Biochemist: The target is an SH3 domain-containing protein from an unclassified Scytonema: MLGCPQYDTWYVFKNHVDIQPETSGSIAEVLVINAPSGLNVREQADTSARELGKIPNGSKVYVYGEGKDNDGLRWIQVKSNNWVASNGWVATEYLKILSVR

The starting nanobody, numbered sequentially, is: QVQLVESGGGLVQAGGSLRLSCAASGRTSSIYTTAWFRQAPGKEREFVAAVYRSGNTNYADSVKGRFTISRDNAKNTVFLQMNSLKPEDTAVYYCAASNSGFLAEGDSLYSYWGQGTQVTVSS

Predicted starting complex, target first:
């Protein structure tokens, strides 16, 4: 299972910034950008999935787990926060990395 | 598994224009973000511009309004159109790619890199 870390950028990203594979905690703190009406948080990693709420542009949040591909987008999980009461999915293109753990 | 090759660099007079190309080959379906970085002699490598698979873009403040990044999906090629060039734009320009899909302005967050193309802007 010692796959070459260069299989994809996601794996290399986690190992390059001295973070362990996250089993319970966040993998990064991010800034919401380019979302003037707010960043949709969806129940599933799917553009047609039910919207659980919006995270305002300029907000800082934590992201969790592994990325998921669907609908031509890359998705990542957020957990309940000040704007959304449950766990959900956001598109990564609206997220600027502030720090990685 | 992904190879990036830059082209289009050269010598140009201040105020002129230049178009850089970054051709990707290999497992290009894993690329979600492609970015340009540049490094002038004696300086740290700095973020220039990025384009996402969706077509969204982001730019460093120093190049906004002058540079345009774009993507030709059919050719797996990303372009950097550089207009109104200044001597301060002189650098080696690098293409970099990531499968994370985040905006990452730090160079350590990109796994695939080209060898760079020199851009020299004479005054």
């Amino acid at each position: 299972m010692l796959g070459c870390p260069q299989y994809d950028t996601w794996y290399v990203f986690k190992n390059h910034v001295d973070i362990q594979p996250e089993t319970s905690g966040s993998i990064a703190e991010v800034l919401v950008i380019n979302a003037p009406s707010g960043l949709n948080v969806r129940e599933q990693a799917d553009t047609s999935a039910r919207e659980l709420g919006k995270i305002p542009n300029g907000s800082k949040v934590y992201v969790y787990g592994e990325g998921k591909d669907n609908d031509g987008l890359r998705w990542i999980q957020v957990k309940s926060n000040n704007w959304v009461a449950s766990n959900g999915w956001v598109a990564t293109e609206y997220l600027k990395i502030l720090s990685v753990r | 598994q992904v190879q990036l090759v830059e082209s289009g660099g050269g010598l140009v007079q201040a105020g002129g224009s230049l178009r850089l190309s970054c051709a990707a080959s290999g497992r290009t379906s894993s690329i979600y973000t492609t970015a340009w970085f540049r490094q002038a002699p004696g300086k740290e490598r700095e973020f220039v511009a990025a384009v996402y698979r969706s077509g969204n873009t982001n730019y460093a403040d120093s190049v906004k309004g002058r540079f345009t990044i774009s993507r030709d999906n059919a050719k797996n090629t990303v372009f950097l159109q550089m207009n109104s060039l200044k001597p301060e734009d002189t650098a080696v320009y690098y293409c970099a790619a990531s499968n994370s899909g985040f905006l990452a302005e730090g160079d350590s967050l990109y796994s695939y890199w080209g060898q760079g193309t020199q851009v020299t802007v004479s005054s």

Structural biologist: All structures and outcomes here are computed predictions, not measurements.

Biochemist: Does the first substitution, Y32D in the binder's CDR1, favour or disfavour binding?

Structural biologist: It disfavours predicted binding, so the starting sequence remains the working design. Neither version docks convincingly, leaving no contacts to explain why.

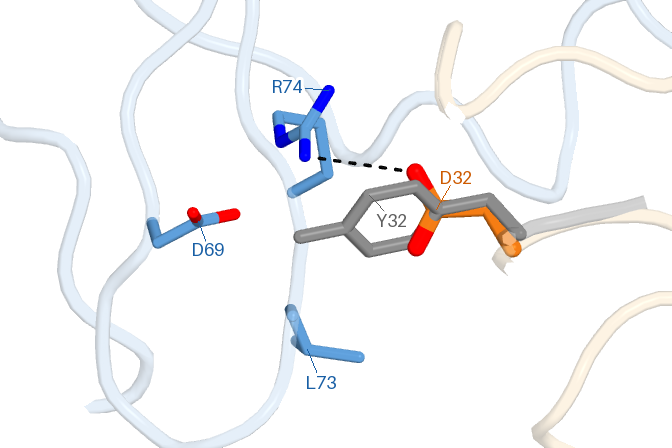
Y32D with target Asp69, Leu73 and Arg74; close-ups show the old side chain gray, the new one orange and target residues blue. Each close-up shows one of several predicted models, with close polar atoms joined by dashes; the text goes by what most predictions agree on, which may be fewer bonds.

Biochemist: Tell me plainly whether L109D, in CDR3, helps or harms.

Structural biologist: It helps predicted binding greatly and joins the working design. The nanobody now takes a definite pose, yet its Asp109 makes no consistent target contact. The effect may be indirect, perhaps through the loop's shape.

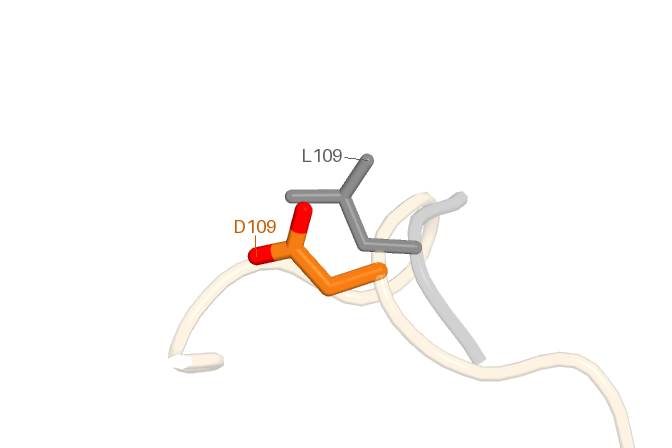
L109D, with the old binder overlaid on the new pose and no target residue near enough to draw.

Biochemist: After N99D+L103I, both in CDR3, does it bind more or less avidly?

Structural biologist: More avidly, the model suggests, and both are kept. Binder residue 99 hydrogen-bonds through its backbone to target Arg74 either way. Ile103 retains leucine's backbone bond to target Leu95 and contact with Lys96, and adds packing against Ile33, Glu93, Tyr94 and Leu95. That broader fit may help, but neither substitution can be credited alone.

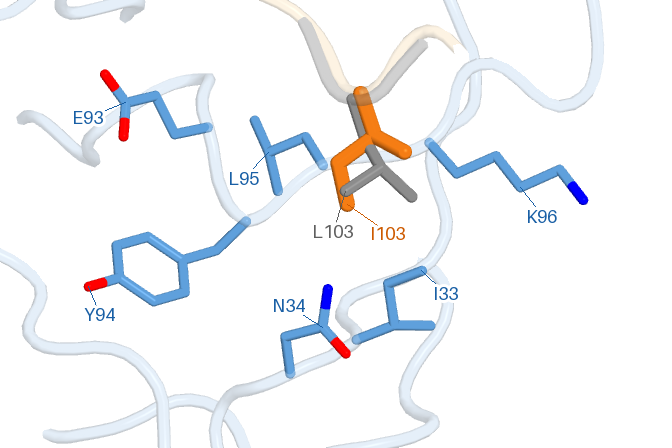
L103I with target Ile33, Asn34 and Glu93 through Lys96.

Biochemist: Is Y32W+R53M, spanning CDR1 and CDR2, favourable?

Structural biologist: It strongly disfavours modelled binding and is dropped. Binder Tyr32 lies against target Leu73, Arg74 and Glu93, hydrogen-bonding to Glu93 and the Arg74 backbone. Tryptophan still packs nearby but makes neither bond. Methionine forfeits Arg53's salt bridge to target Asp69, and binder Ser54 loses its backbone bond to Glu93. Hydrophobic bulk seems a poor replacement for these polar links.

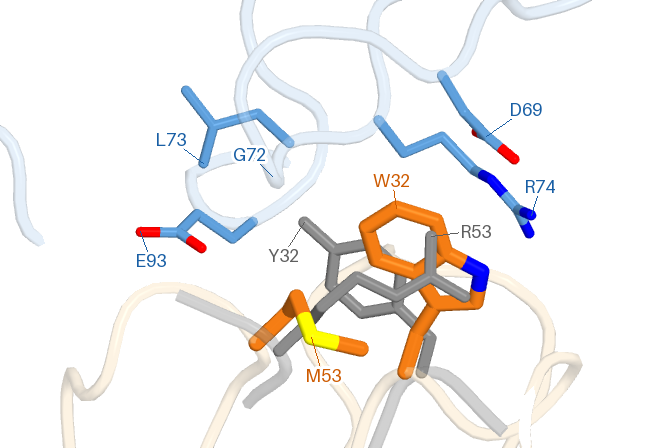
Y32W+R53M with target Asp69, Gly72, Leu73, Arg74 and Glu93.

Biochemist: Does S100K in CDR3 help or harm?

Structural biologist: It harms predicted binding badly, so serine stays. Ser100's backbone bonds to target Arg74, whereas lysine only grazes that residue. New contacts, including a salt bridge from binder Glu105 to target Lys96, apparently do not compensate here.

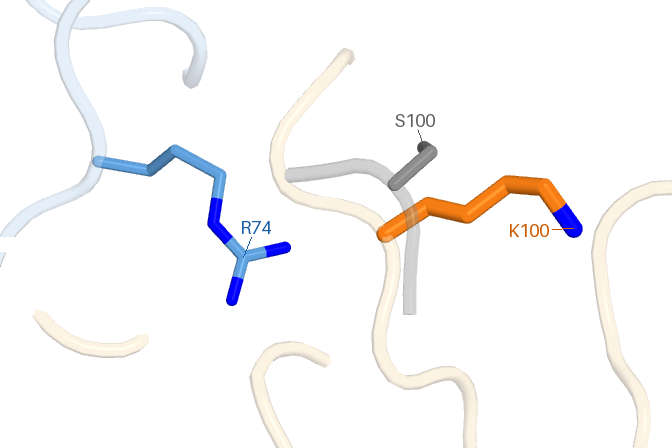
S100K with target Arg74.

Biochemist: Is binding more or less avid after Y52F in CDR2?

Structural biologist: Apparently neither; the prediction is about level, and tyrosine stays. Both rings rest on target Glu93, suggesting the hydroxyl is dispensable. Binder Asn58 gains a hydrogen bond to target Asn34 and the Glu105 salt bridge appears, while binder Arg53 leaves target Gly72 and Ser54 loses its backbone bond.

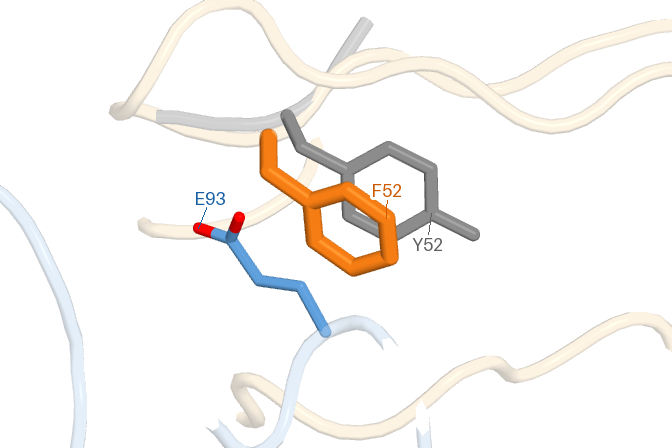
Y52F with target Glu93.

Biochemist: Does the combination Y52F+S100K favour binding or disfavour it?

Structural biologist: It does neither in the model, and is not adopted. Lys100 again loses the bond to target Arg74, and the other contacts change as with Y52F alone. Losing that bond therefore cannot fully account for lysine's earlier penalty, and the contacts leave its tolerance here unexplained.

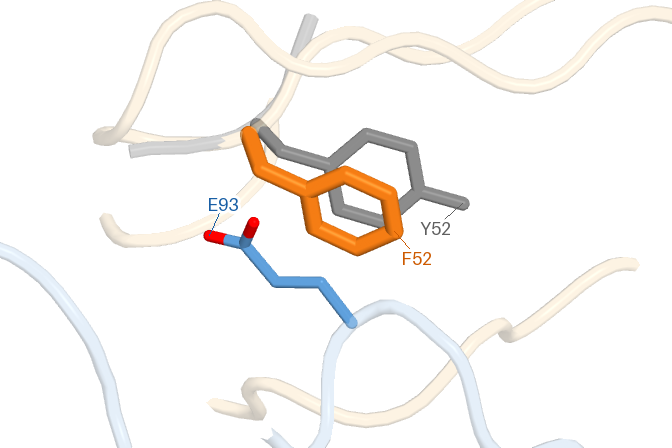
Y52F, from the paired substitution, with target Glu93.

Biochemist: Is I103F in CDR3 a help or a harm?

Structural biologist: A help to predicted binding, and it enters the working design. Phenylalanine keeps the backbone bond to target Leu95 but packs only against Ile33 and Lys96. Its flat ring may suit the hydrocarbon portions of those side chains better, despite touching fewer residues.

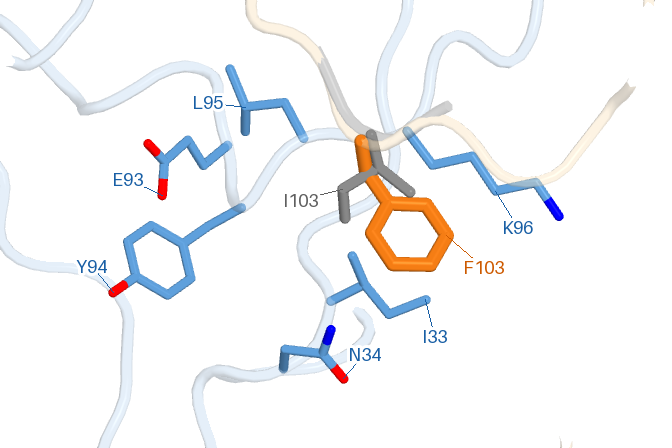
I103F with target Ile33, Asn34 and Glu93 through Lys96.

Biochemist: With N56Y in CDR2, does the nanobody hold more or less tightly?

Structural biologist: Less tightly, by prediction, so asparagine stays. Its small amide hydrogen-bonds to target Glu93 and Tyr94. Tyrosine bonds to target Asn34 instead, and the pose shifts, perhaps to accommodate the ring.

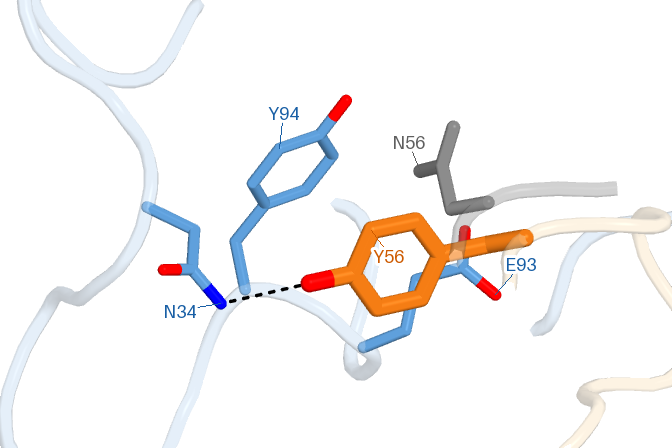
N56Y with target Asn34, Glu93 and Tyr94.

Biochemist: Does S54P, in the same loop, favour binding?

Structural biologist: It heavily disfavours computed binding and is discarded. Ser54 holds target Glu93 through both backbone and side chain, and with proline no reliable pose emerges. Proline lacks both the amide hydrogen and the hydroxyl, and may also distort the loop.

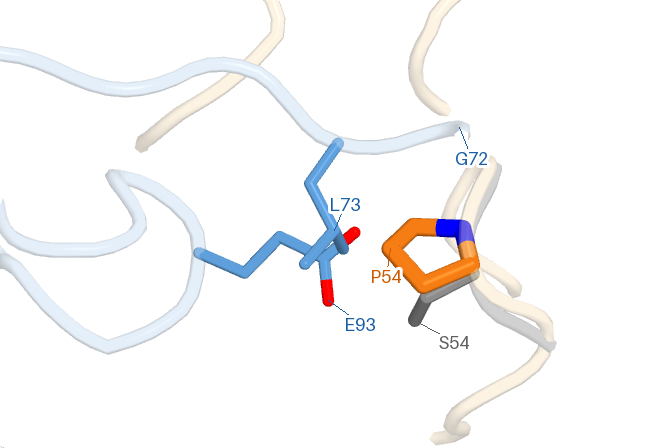
S54P overlaid on the earlier pose, with target Gly72, Leu73 and Glu93.

Biochemist: Does R53W help or hurt?

Structural biologist: It hurts in the prediction, so arginine stays. Tryptophan lies against target Asp69, Gly72 and Leu73 but has no charge for the salt bridge. Binder Tyr32 also trades its usual hydrogen bonds for one to Asp69. These losses seem to outweigh a new backbone bond between binder Phe103 and target Thr92.

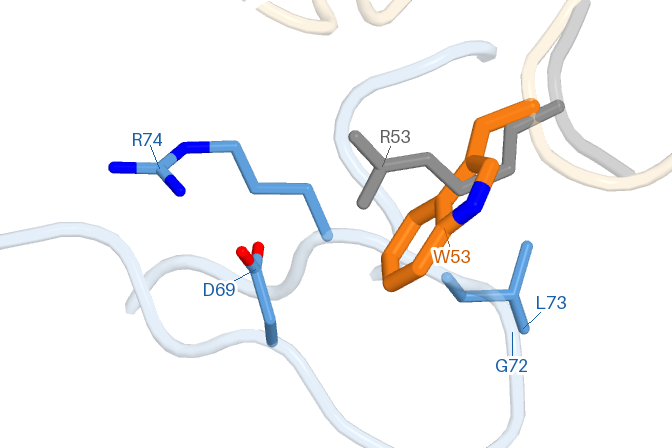
R53W with target Asp69, Gly72, Leu73 and Arg74.

Biochemist: And after R53S+F103Y, is binding more or less avid?

Structural biologist: Much less, the model indicates, and neither is kept. Serine bonds to the target's Gly72 backbone, but the salt bridge goes and binder Tyr32 again switches to target Asp69. Tyr103 preserves phenylalanine's contacts, which casts suspicion on position 53, though this round cannot separate the two.

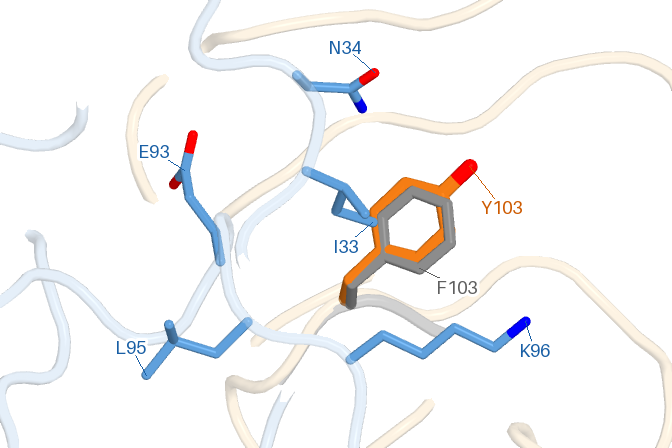
F103Y with target Ile33, Asn34, Glu93, Leu95 and Lys96.

Biochemist: Comment on whether Y32T+F103E favours binding.

Structural biologist: It sharply disfavours predicted binding and is rejected. No dependable pose remains. The pair removes one ring from target Leu73 and Arg74 and another from Ile33 and Lys96; either loss of packing could be responsible.

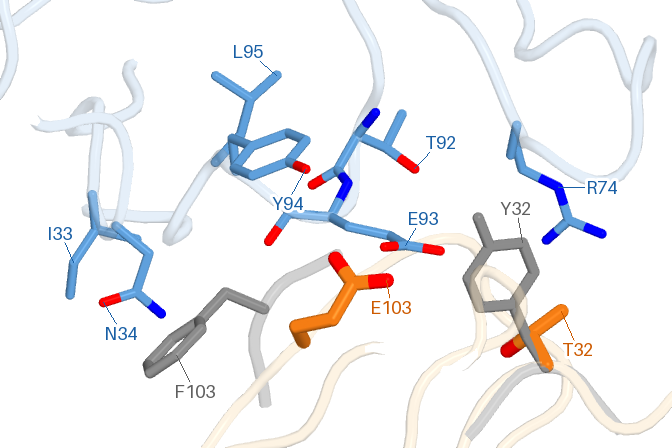
Y32T+F103E overlaid on the earlier pose, with target Ile33, Asn34, Arg74 and Thr92 through Leu95.

Biochemist: Plainly, does F102T in CDR3 help or harm?

Structural biologist: It harms modelled binding severely, so Phe102 stays. Its ring covers a largely hydrophobic patch of target Thr92, Leu95 and Ile97. Threonine is probably too small and polar to do so, and the variant finds no settled placement.

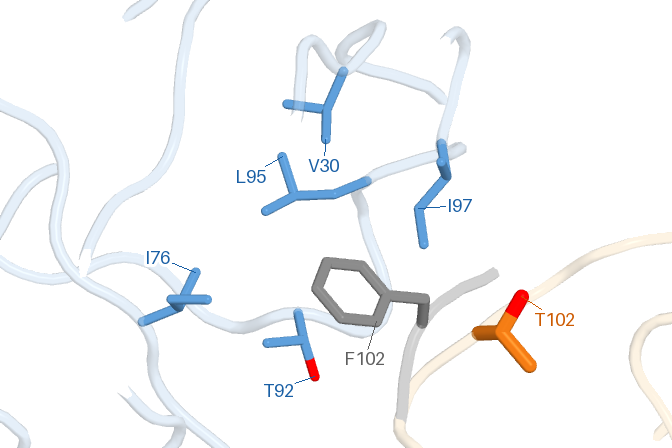
F102T overlaid on the earlier pose, with target Val30, Ile76, Thr92, Leu95 and Ile97.

Biochemist: Does Y32F+R53K make it bind more or less avidly?

Structural biologist: Less avidly, as computed, and the working design stands. Phe32 still touches target Leu73 and Arg74 but lacks tyrosine's hydrogen bonds. Lys53 touches target Gly72 without bridging to Asp69, and the pose moves. Preserving just a ring and a positive charge appears insufficient.

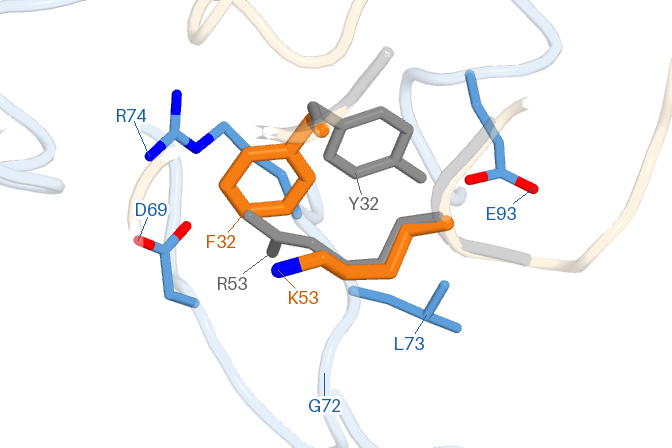
Y32F+R53K, with the old binder overlaid on the new pose beside target Asp69, Gly72, Leu73, Arg74 and Glu93.

Biochemist: Is D99K in CDR3 favourable or unfavourable?

Structural biologist: Unfavourable for predicted binding, so aspartate stays. The backbone bond to target Arg74 survives, though binder Arg53 loses contact with target Gly72. A positive charge may be less welcome near Arg74, but the contacts show no direct repulsion.

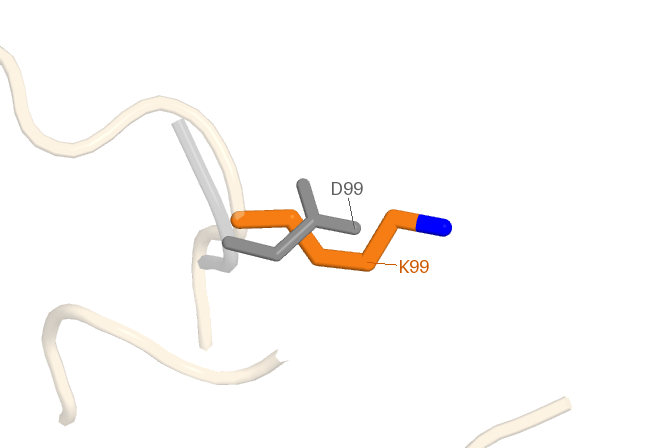
D99K, with no target residue near enough to draw.

Biochemist: Does F102N help or harm?

Structural biologist: It does great harm in the model and is dropped. As with threonine, no credible pose is found, consistent with target Leu95 and Ile97 needing a large nonpolar partner.

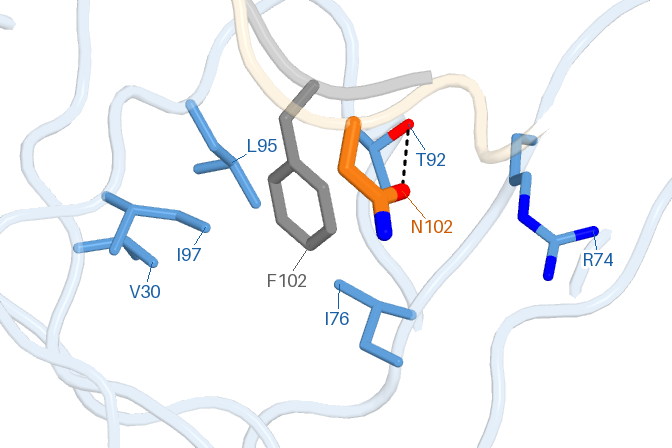
F102N with target Val30, Arg74, Ile76, Thr92, Leu95 and Ile97.

Biochemist: Which design comes out best overall?

Structural biologist: The one carrying N99D+L103F+L109D, with a confidently modelled interface and far better predicted binding than the start: QVQLVESGGGLVQAGGSLRLSCAASGRTSSIYTTAWFRQAPGKEREFVAAVYRSGNTNYADSVKGRFTISRDNAKNTVFLQMNSLKPEDTAVYYCAASDSGFFAEGDSDYSYWGQGTQVTVSS

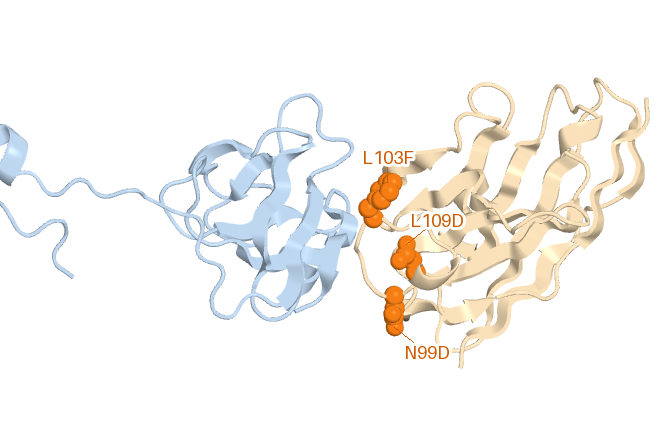
The final complex, target pale blue and binder pale orange, with side chains that differ from the start as orange spheres.

Biochemist: What does this target want from a binder?

Structural biologist: The predictions favour phenylalanines at binder positions 102 and 103, the first against target Thr92, Leu95 and Ile97, the second against Ile33 and Lys96. Around them, the CDR3 backbone bonds to target Arg74, Thr92, Glu93 and Leu95.

They also favour a polar network: binder Tyr32 bonding to target Arg74 and Glu93, Arg53 pairing with target Asp69, and the binder's small Ser54 and Asn56 holding Glu93. Binder Asp109 is favoured without steady contact, aspartate beats lysine at 99, and position 52 accepts tyrosine or phenylalanine.

They argue against small polar residues at 102, proline at 54, tyrosine at 56, replacing Tyr32 or Arg53, and lysine at 100 unless Phe52 accompanies it.